Engineer: What surface of the target does this nanobody cover?

Analyst: A short helix and neighbouring loops on a thioredoxin-like fold domain-containing protein from Bacteroidota. Every structure and binding effect here is a computational prediction, with no experiment behind it.

Engineer: The target sequence is MEILALSSGCSVCRATAMLIEKVAAQLDPSIKVRMVEDIQEILQYGPRSLPAVVIDGKLCQLPKANVENVRAMIEAHRAQ

The starting nanobody is QVQLVESGGGLVQAGGSLRLSCAASGFDFSAAIAAWYRQAPGKEREWVAAIGASGSDIKYADSVKGRFTISRDNAKNTVYLQMNSLKPEDTAVYYCYVLGSEIYWGQGTQVTVSA

Backbone model:
């Protein structure tokens, strides 16, 4: 599993990426997390807002960046 | 109330220069990606340039590289497009685009480049 944190480069985006990395490491150390600031890559995924999250190439919903929501997001993707 | 207001368009001869401005209000502009798009008559809207929130990541469409410069001033909530060495094929309505908590579009400003 690879998680991309799409980031404008702002502090909120960076904080969200750090939270995702922390939660992912607690759930499964094999999960890879990468922050993406490359604008062409971001626009290619077509997010409607930033920060945004992509898991294994699919854009995912993360309503409020907290431990519970990040865990639920990862678990929902795994259940596929 | 979110507003994006473009200005600086006009008529210019080929080889000339124009500077477009897009003033933002009603949201946290400094946290958003900003871009310029353009749409020529009878064509699809196309991406021209984009700039990251801090001003550090900048990208251009191949058709404008070396001629156009995007920049931003977050203290003024404004993104700019300096257009040099203009060609007739640059004739279009230019739109400001912002991706932050939502996507926002400006109303557009006309740029016309005469031969």
């Amino acid at each position: 599993m690879e998680i991309l944190a799409l980031s404008s480069g702002c502090s909120v985006c960076r904080a969200t990426a750090m939270l995702i990395e922390k939660v992912a490491a607690q759930l499964d150390p094999s999960i890879k997390v990468r922050m993406v600031e490359d604008i062409q890559e971001i626009l290619q995924y077509g997010p409607r807002s930033l920060p945004a999250v992509v898991i294994d190439g699919k854009l995912c919903q993360l309503p409020k960046a907290n431990v519970e929501n990040v865990r639920a997001m990862i678990e929902a993707h795994r259940a596929q | 109330q979110v507003q994006l207001v473009e200005s600086g368009g006009g008529l210019v001869q080929a080889g000339g220069s124009l500077r477009l401005s897009c003033a933002a209000s009603g949201f946290d502009f400094s946290a958003a990606i900003a871009a310029w798009y353009r749409q020529a008559p009878g064509k699809e809207r196309e991406w021209v340039a984009a700039i990251g929130a801090s001003g550090s990541d900048i990208k251009y469409a191949d058709s404008v590289k070396g001629r156009f410069t995007i920049s931003r001033d977050n203290a003024k909530n404004t993104v700019y497009l300096q257009m040099n060495s203009l060609k007739p094929e640059d004739t279009a309505v230019y739109y400001c685009y912002v991706l932050g908590s939502e996507i926002y579009w400006g109303q557009g400003t006309q740029v016309t480049v005469s031969a």

Numbering runs sequentially along each chain, not by an antibody scheme. The first step puts histidine in place of Gly100 and aspartate in place of Glu102, both in CDR3. What do the originals touch?

Analyst: Gly100 hydrogen-bonds backbone to backbone with target Leu50, and Glu102 grazes target Arg48. Computed binding goes down. The bond survives and Asp102 forms a salt bridge with Arg48, so contacts don't explain the loss.

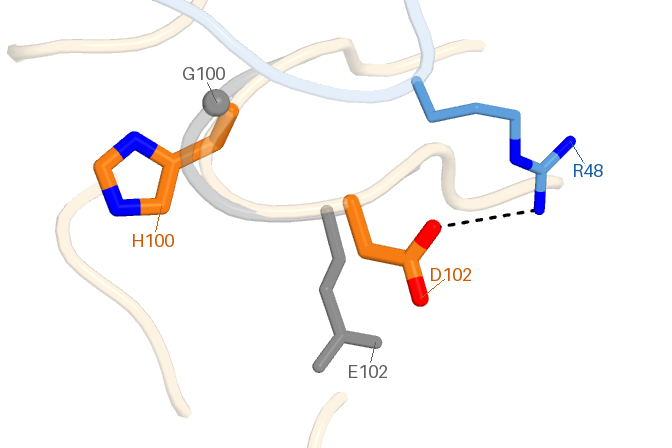
Histidine at 100 and aspartate at 102 with target Arg48; old side chains are gray, new ones orange and target residues blue. Here and below, any dashes link polar atoms that lie close in one sampled model; the text follows the consensus of the predictions, so the two can differ.

Engineer: What about glycine in place of CDR2's Ser54, which has no steady contact, and arginine in place of Gly100?

Analyst: The predicted effect is negative. No reliable binding arrangement emerges, and either edit could be responsible.

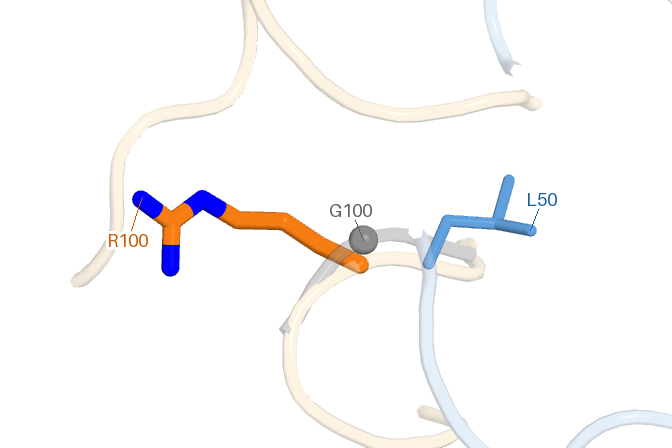
Arginine at 100 with target Leu50.

Engineer: Arginine in place of Leu99, in CDR3?

Analyst: Leu99 lies against the target loop from Pro47 to Leu50. Computed binding falls sharply, leaving the pose uncertain. A long cation probably suits this partly nonpolar spot poorly, especially near target Arg48.

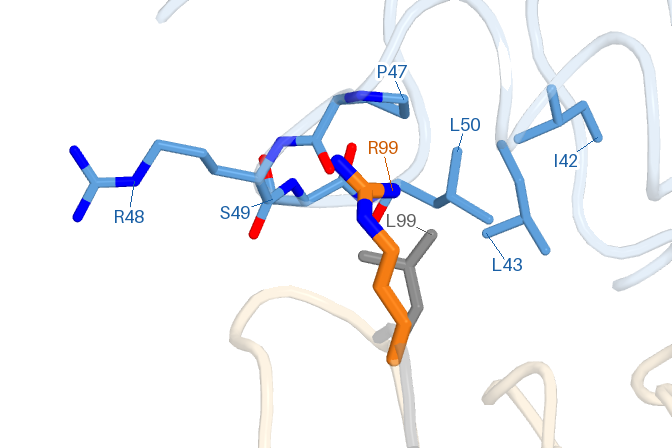
Arginine at 99, overlaid on the earlier pose, with target Pro47 to Leu50.

Engineer: Serine in place of Ile33, with tryptophan in place of Leu99?

Analyst: Ile33, in CDR1, contacts target Ser8, Ile39, Ile42 and Leu50. The predicted effect is strongly negative, with no dependable pose. Serine may give up nonpolar packing, tryptophan may crowd the loop, or both.

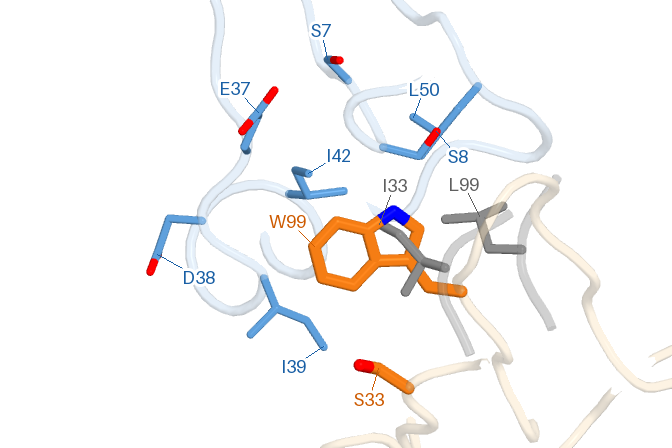
Serine at 33 and tryptophan at 99 with target Ser8, Ile39, Ile42 and Leu50.

Engineer: Glutamine in place of Asp57, and glycine in place of Glu102?

Analyst: Asp57, in CDR2, touches target Ile39 and hydrogen-bonds to its backbone, close to target Asp38. Computed binding goes up, making this the running best. Gln57 rests on target Glu37, while Gly102 hardly makes contact. Relief of repulsion from Asp38 is plausible, though the edits aren't separated.

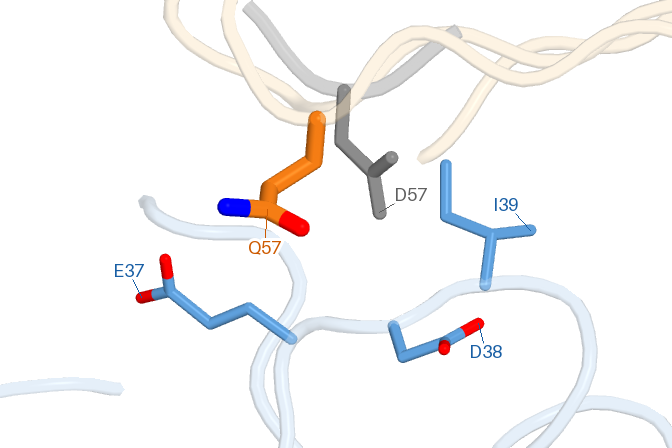
Glutamine at 57 with target Glu37, Asp38 and Ile39.

Engineer: On that design, lysine in place of Ala53?

Analyst: This CDR2 alanine touches target Ser8 and Cys10, with a backbone hydrogen bond to Ser8. The predicted effect is negative. Lysine adds target Gly9, and Gln57 gains hydrogen bonds, but that backbone bond disappears and binder Ala31, Ile33 and Ala50 lose packing, perhaps outweighing the gains.

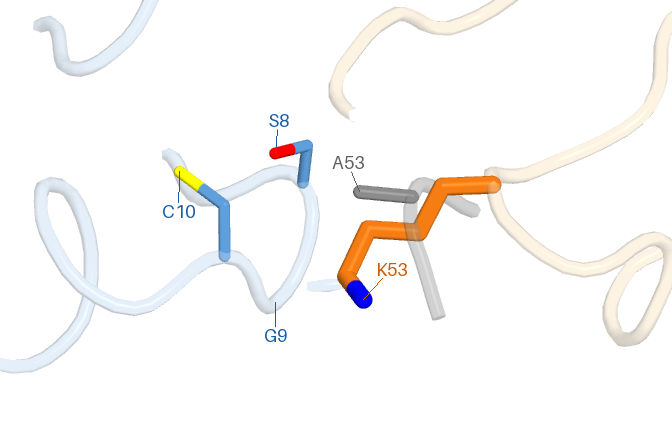
Lysine at 53 with target Ser8, Gly9 and Cys10.

Engineer: Tyrosine in place of Ser30, and tryptophan in place of Gly100?

Analyst: Ser30, in CDR1, has no lasting contact; Gly100 has its backbone bond. Computed binding stays level, so neither is kept. Tyr30 remains unengaged, while Trp100 retains the bond and spreads over target Cys10, Val12, Cys13, Leu50 and Pro51. More contact needn't help.

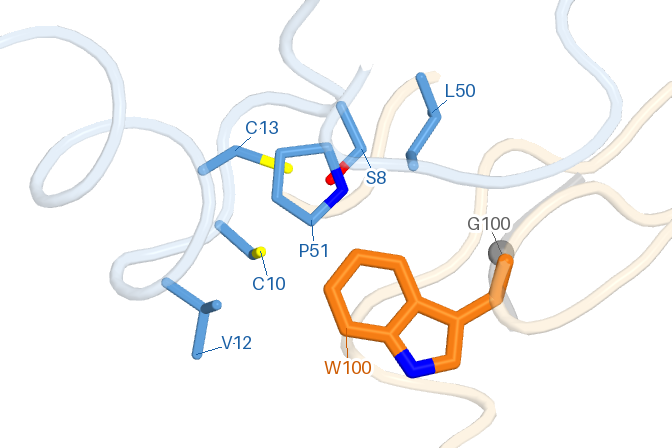
Tryptophan at 100 with target Cys10, Val12, Cys13, Leu50 and Pro51.

Engineer: Lysine in place of Ala53, with glutamate in place of Gln57, which rests on target Glu37?

Analyst: Computed binding drops steeply, further than with lysine alone. Glu57 hydrogen-bonds to the backbone of target Ile39 but brings negative charge back beside target Asp38, the likely extra cost.

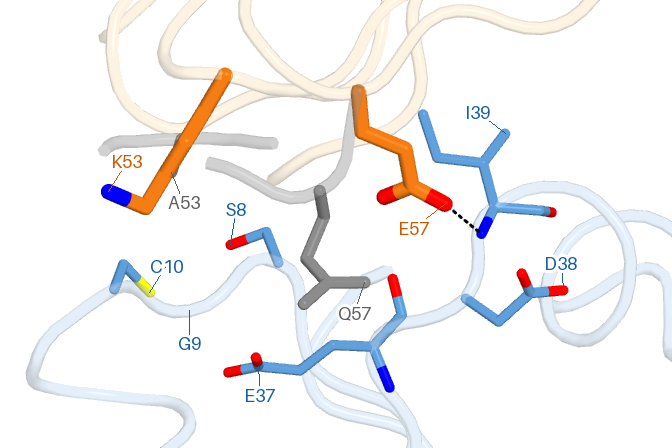
Lysine at 53 and glutamate at 57 with target Ser8 to Cys10 and Glu37 to Ile39.

Engineer: Arginine in place of Gly100, and glycine in place of Ser101, which brushes target Ser49?

Analyst: The predicted effect is negative. Arg100 keeps the backbone bond and adds another hydrogen bond to target Leu50, while Gly101 stays peripheral. The contacts reveal no cause.

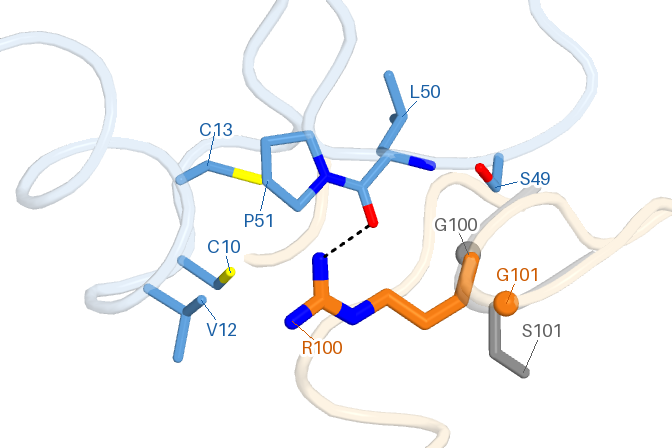
Arginine at 100 and glycine at 101 with target Ser49, Leu50 and Pro51.

Engineer: Lysine in place of Ala53, and histidine in place of Ile103?

Analyst: Ile103, in CDR3, leans on target Arg48. Computed binding rises, and both edits join the running best. His103 keeps that contact and adds a backbone-to-backbone hydrogen bond with Arg48. Gln57 now bonds to the backbone of target Glu37 and Ile39, although binder Ala31 loses its hold. Since lysine alone is unfavorable, histidine probably drives the gain.

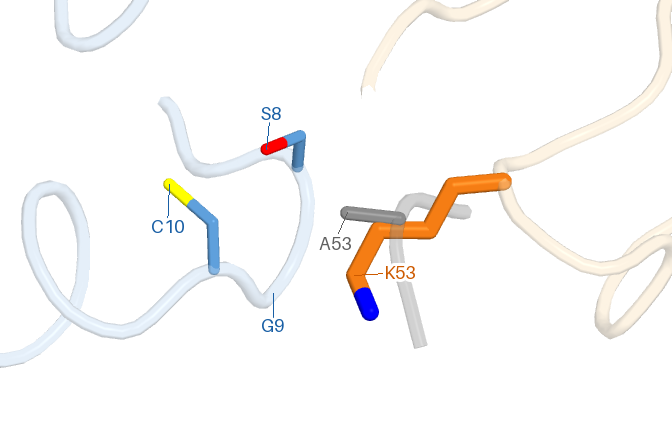
Lysine at 53 with target Ser8, Gly9 and Cys10.

Engineer: Histidine in place of Gln57, which now makes those backbone contacts?

Analyst: The predicted effect is large and negative. His57 touches target Ile39 without the hydrogen bonds, and binder Lys59 loses packing on target Ile39 and Gln40. The ring probably cannot match the reach of glutamine's flexible amide.

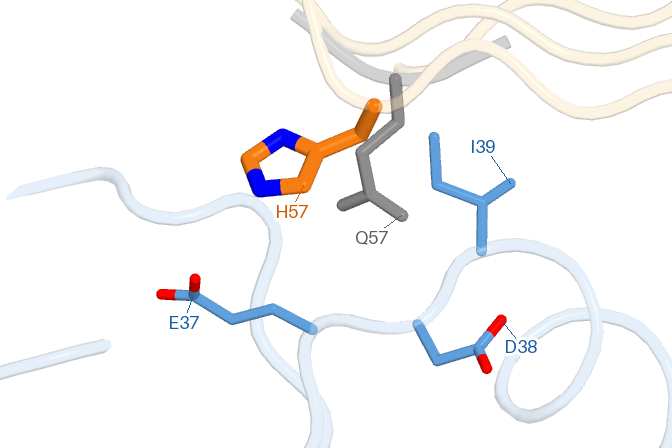
Histidine at 57 with target Glu37, Asp38 and Ile39.

Engineer: Isoleucine in place of Leu99, and alanine in place of Ser101, which skims target Ser49 and Leu50?

Analyst: Computed binding is essentially unchanged, and the running best stands. Ile99 covers the same loop residues as leucine, suggesting that a similarly sized aliphatic side chain fits. Ala101 remains marginal.

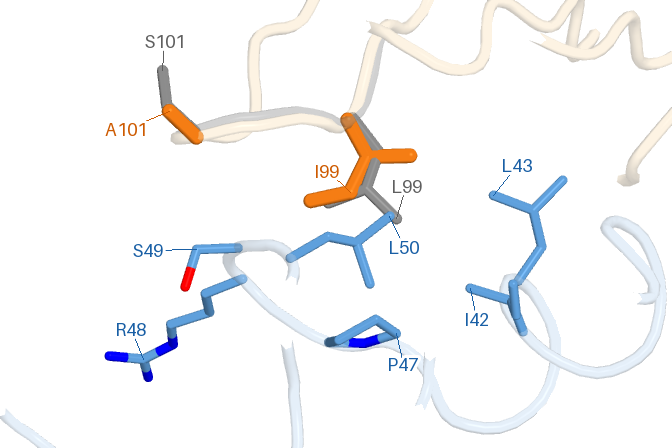
Isoleucine at 99 and alanine at 101 with target Pro47 to Leu50.

Engineer: Leucine in place of Ile33, with arginine in place of Gly100?

Analyst: Ile33 currently sits against target Ile39, Ile42 and Leu43. Computed binding goes down a long way. Leu33 trades Leu43 for target Leu50, and binder Lys53 and Lys59 lose packing. Altered shape at 33 may matter, but every variant carrying Arg100 so far also declines.

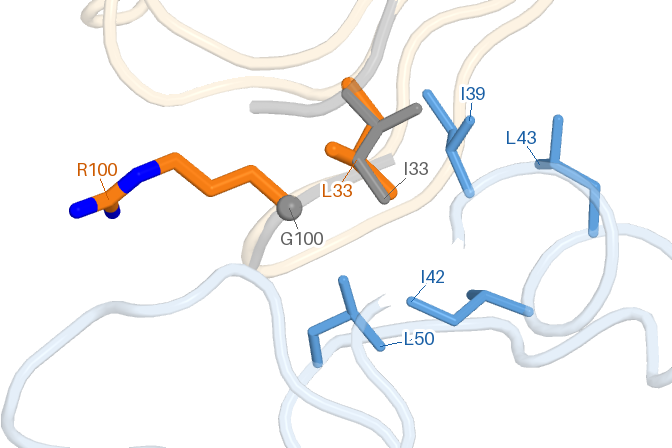
Leucine at 33 and arginine at 100 with target Ile39, Ile42, Leu43 and Leu50.

Engineer: Leucine in place of CDR1's Ala31, now just grazing target Ser8, and methionine in place of Gln57?

Analyst: The predicted effect is strongly negative. Leu31 adds no contact. Met57 touches target Glu37 and Ile39 but lacks the amide that bonds to their backbone, a likely cause, and binder Lys59 again loses packing.

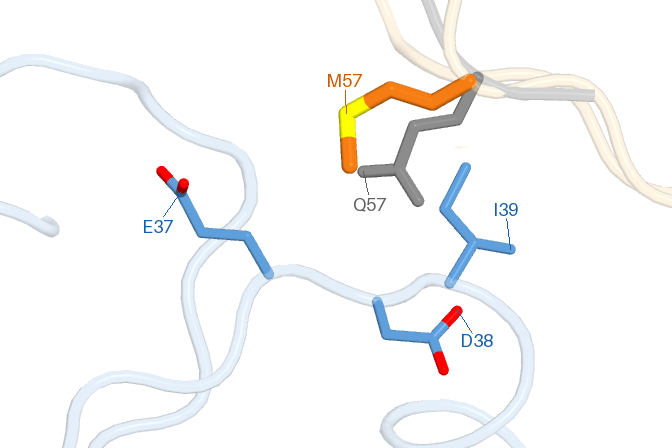
Methionine at 57 with target Glu37, Asp38 and Ile39.

Engineer: Serine in place of Gly100, and lysine in place of Gly102, which skirts target Arg48 and Ser49?

Analyst: The predicted effect is neutral, so neither carries forward. Ser100 preserves the bond to target Leu50, which needs only backbone atoms, and Lys102 stays at the fringe.

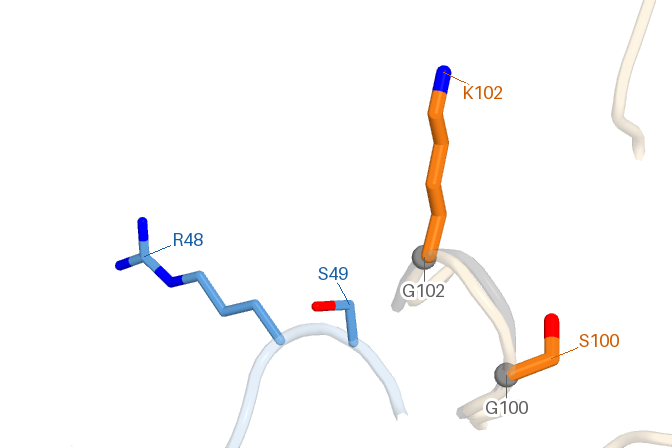
Serine at 100 and lysine at 102 with target Arg48 and Ser49.

Engineer: Phenylalanine in place of Leu99, and histidine in place of Ser101, both along that same target loop?

Analyst: Computed binding plunges, and no pose is trustworthy. As with tryptophan, an aromatic ring at 99 may be too bulky, though neither is tested alone.

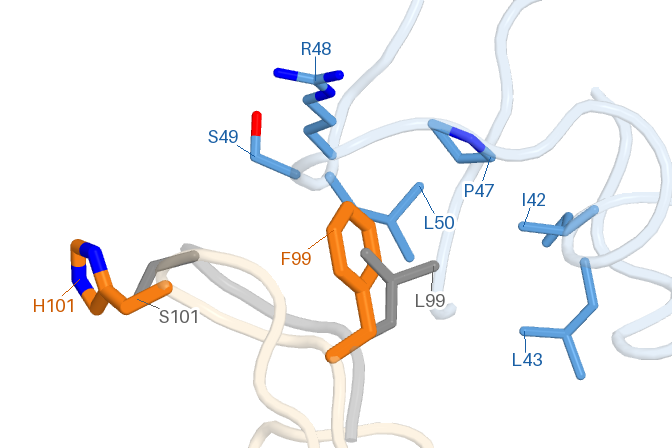
Phenylalanine at 99 and histidine at 101, overlaid on the earlier pose, with target Pro47 to Leu50.

Engineer: Valine in place of Ala32, a CDR1 residue without steady target contact?

Analyst: The predicted effect is positive, giving a new running best. Val32 makes no steady contact either, and binder Ile33 and Lys53 each shed some packing, so contacts don't account for it. Valine might steady the loop from within.

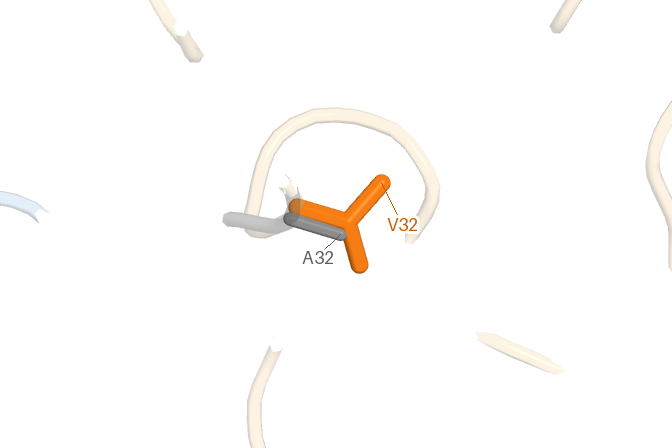
Valine at 32, with no target residue near enough to draw.

Engineer: Serine in place of Gly52, and alanine in place of Gly102?

Analyst: Gly52, in CDR2, only brushes target Ile39; Gly102 skirts target Arg48 and Ser49. Computed binding goes up, and both are kept. Ser52 settles against Ile39, while Ala102 stays peripheral. Added packing or stiffer loops could explain it, but neither edit is isolated.

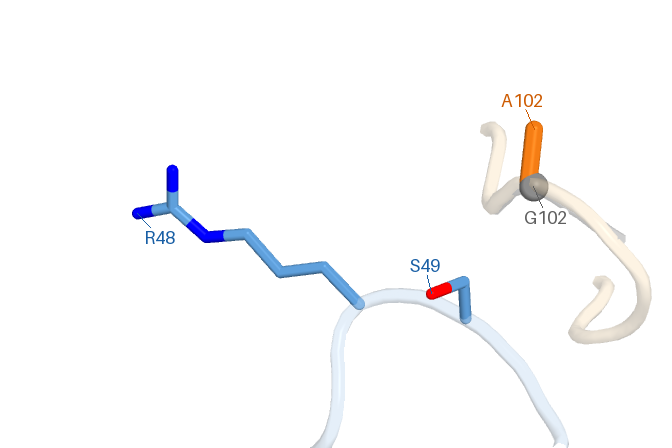
Alanine at 102 with target Arg48 and Ser49.

Engineer: Which design is best overall?

Analyst: This one, carrying Val32, Ser52, Lys53, Gln57, Ala102 and His103. Its computed binding is far above the start's, with a confidently modelled interface.

Its sequence is QVQLVESGGGLVQAGGSLRLSCAASGFDFSAVIAAWYRQAPGKEREWVAAISKSGSQIKYADSVKGRFTISRDNAKNTVYLQMNSLKPEDTAVYYCYVLGSAHYWGQGTQVTVSA

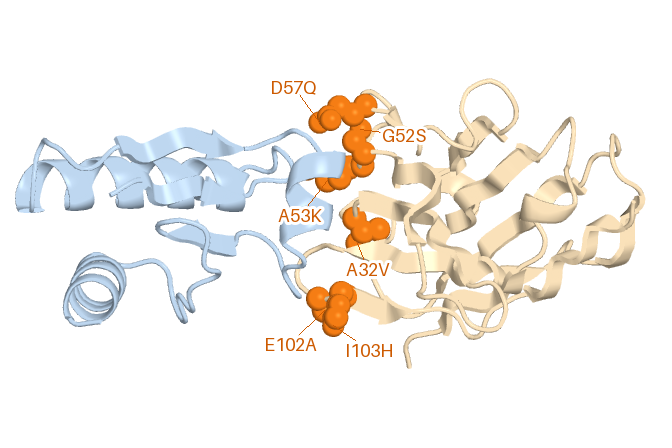
The final complex, with the target pale blue, the binder pale orange and side chains differing from the start as orange spheres.

Engineer: What does this target want from a binder?

Analyst: The predictions favor surrounding target Ile39 with binder Ile33, Ala50, Ser52, Gln57 and Lys59. Position 57 does best with a neutral amide bonding to the target backbone, while Lys59 pairs with target Asp38. Binder Trp47 and Tyr97 supply aromatic packing on target Gln40 and Leu43, though these three supporting residues are never varied.

Along the target's Pro47 to Leu50 loop, they favor leucine or isoleucine at 99, a backbone bond from 100 to Leu50, and histidine at 103 against Arg48. They argue against acids, histidine or methionine at 57 and arginine at 99. Less certainly, since these edits come in pairs, they disfavor aromatics at 99, arginine at 100 and replacing Ile33.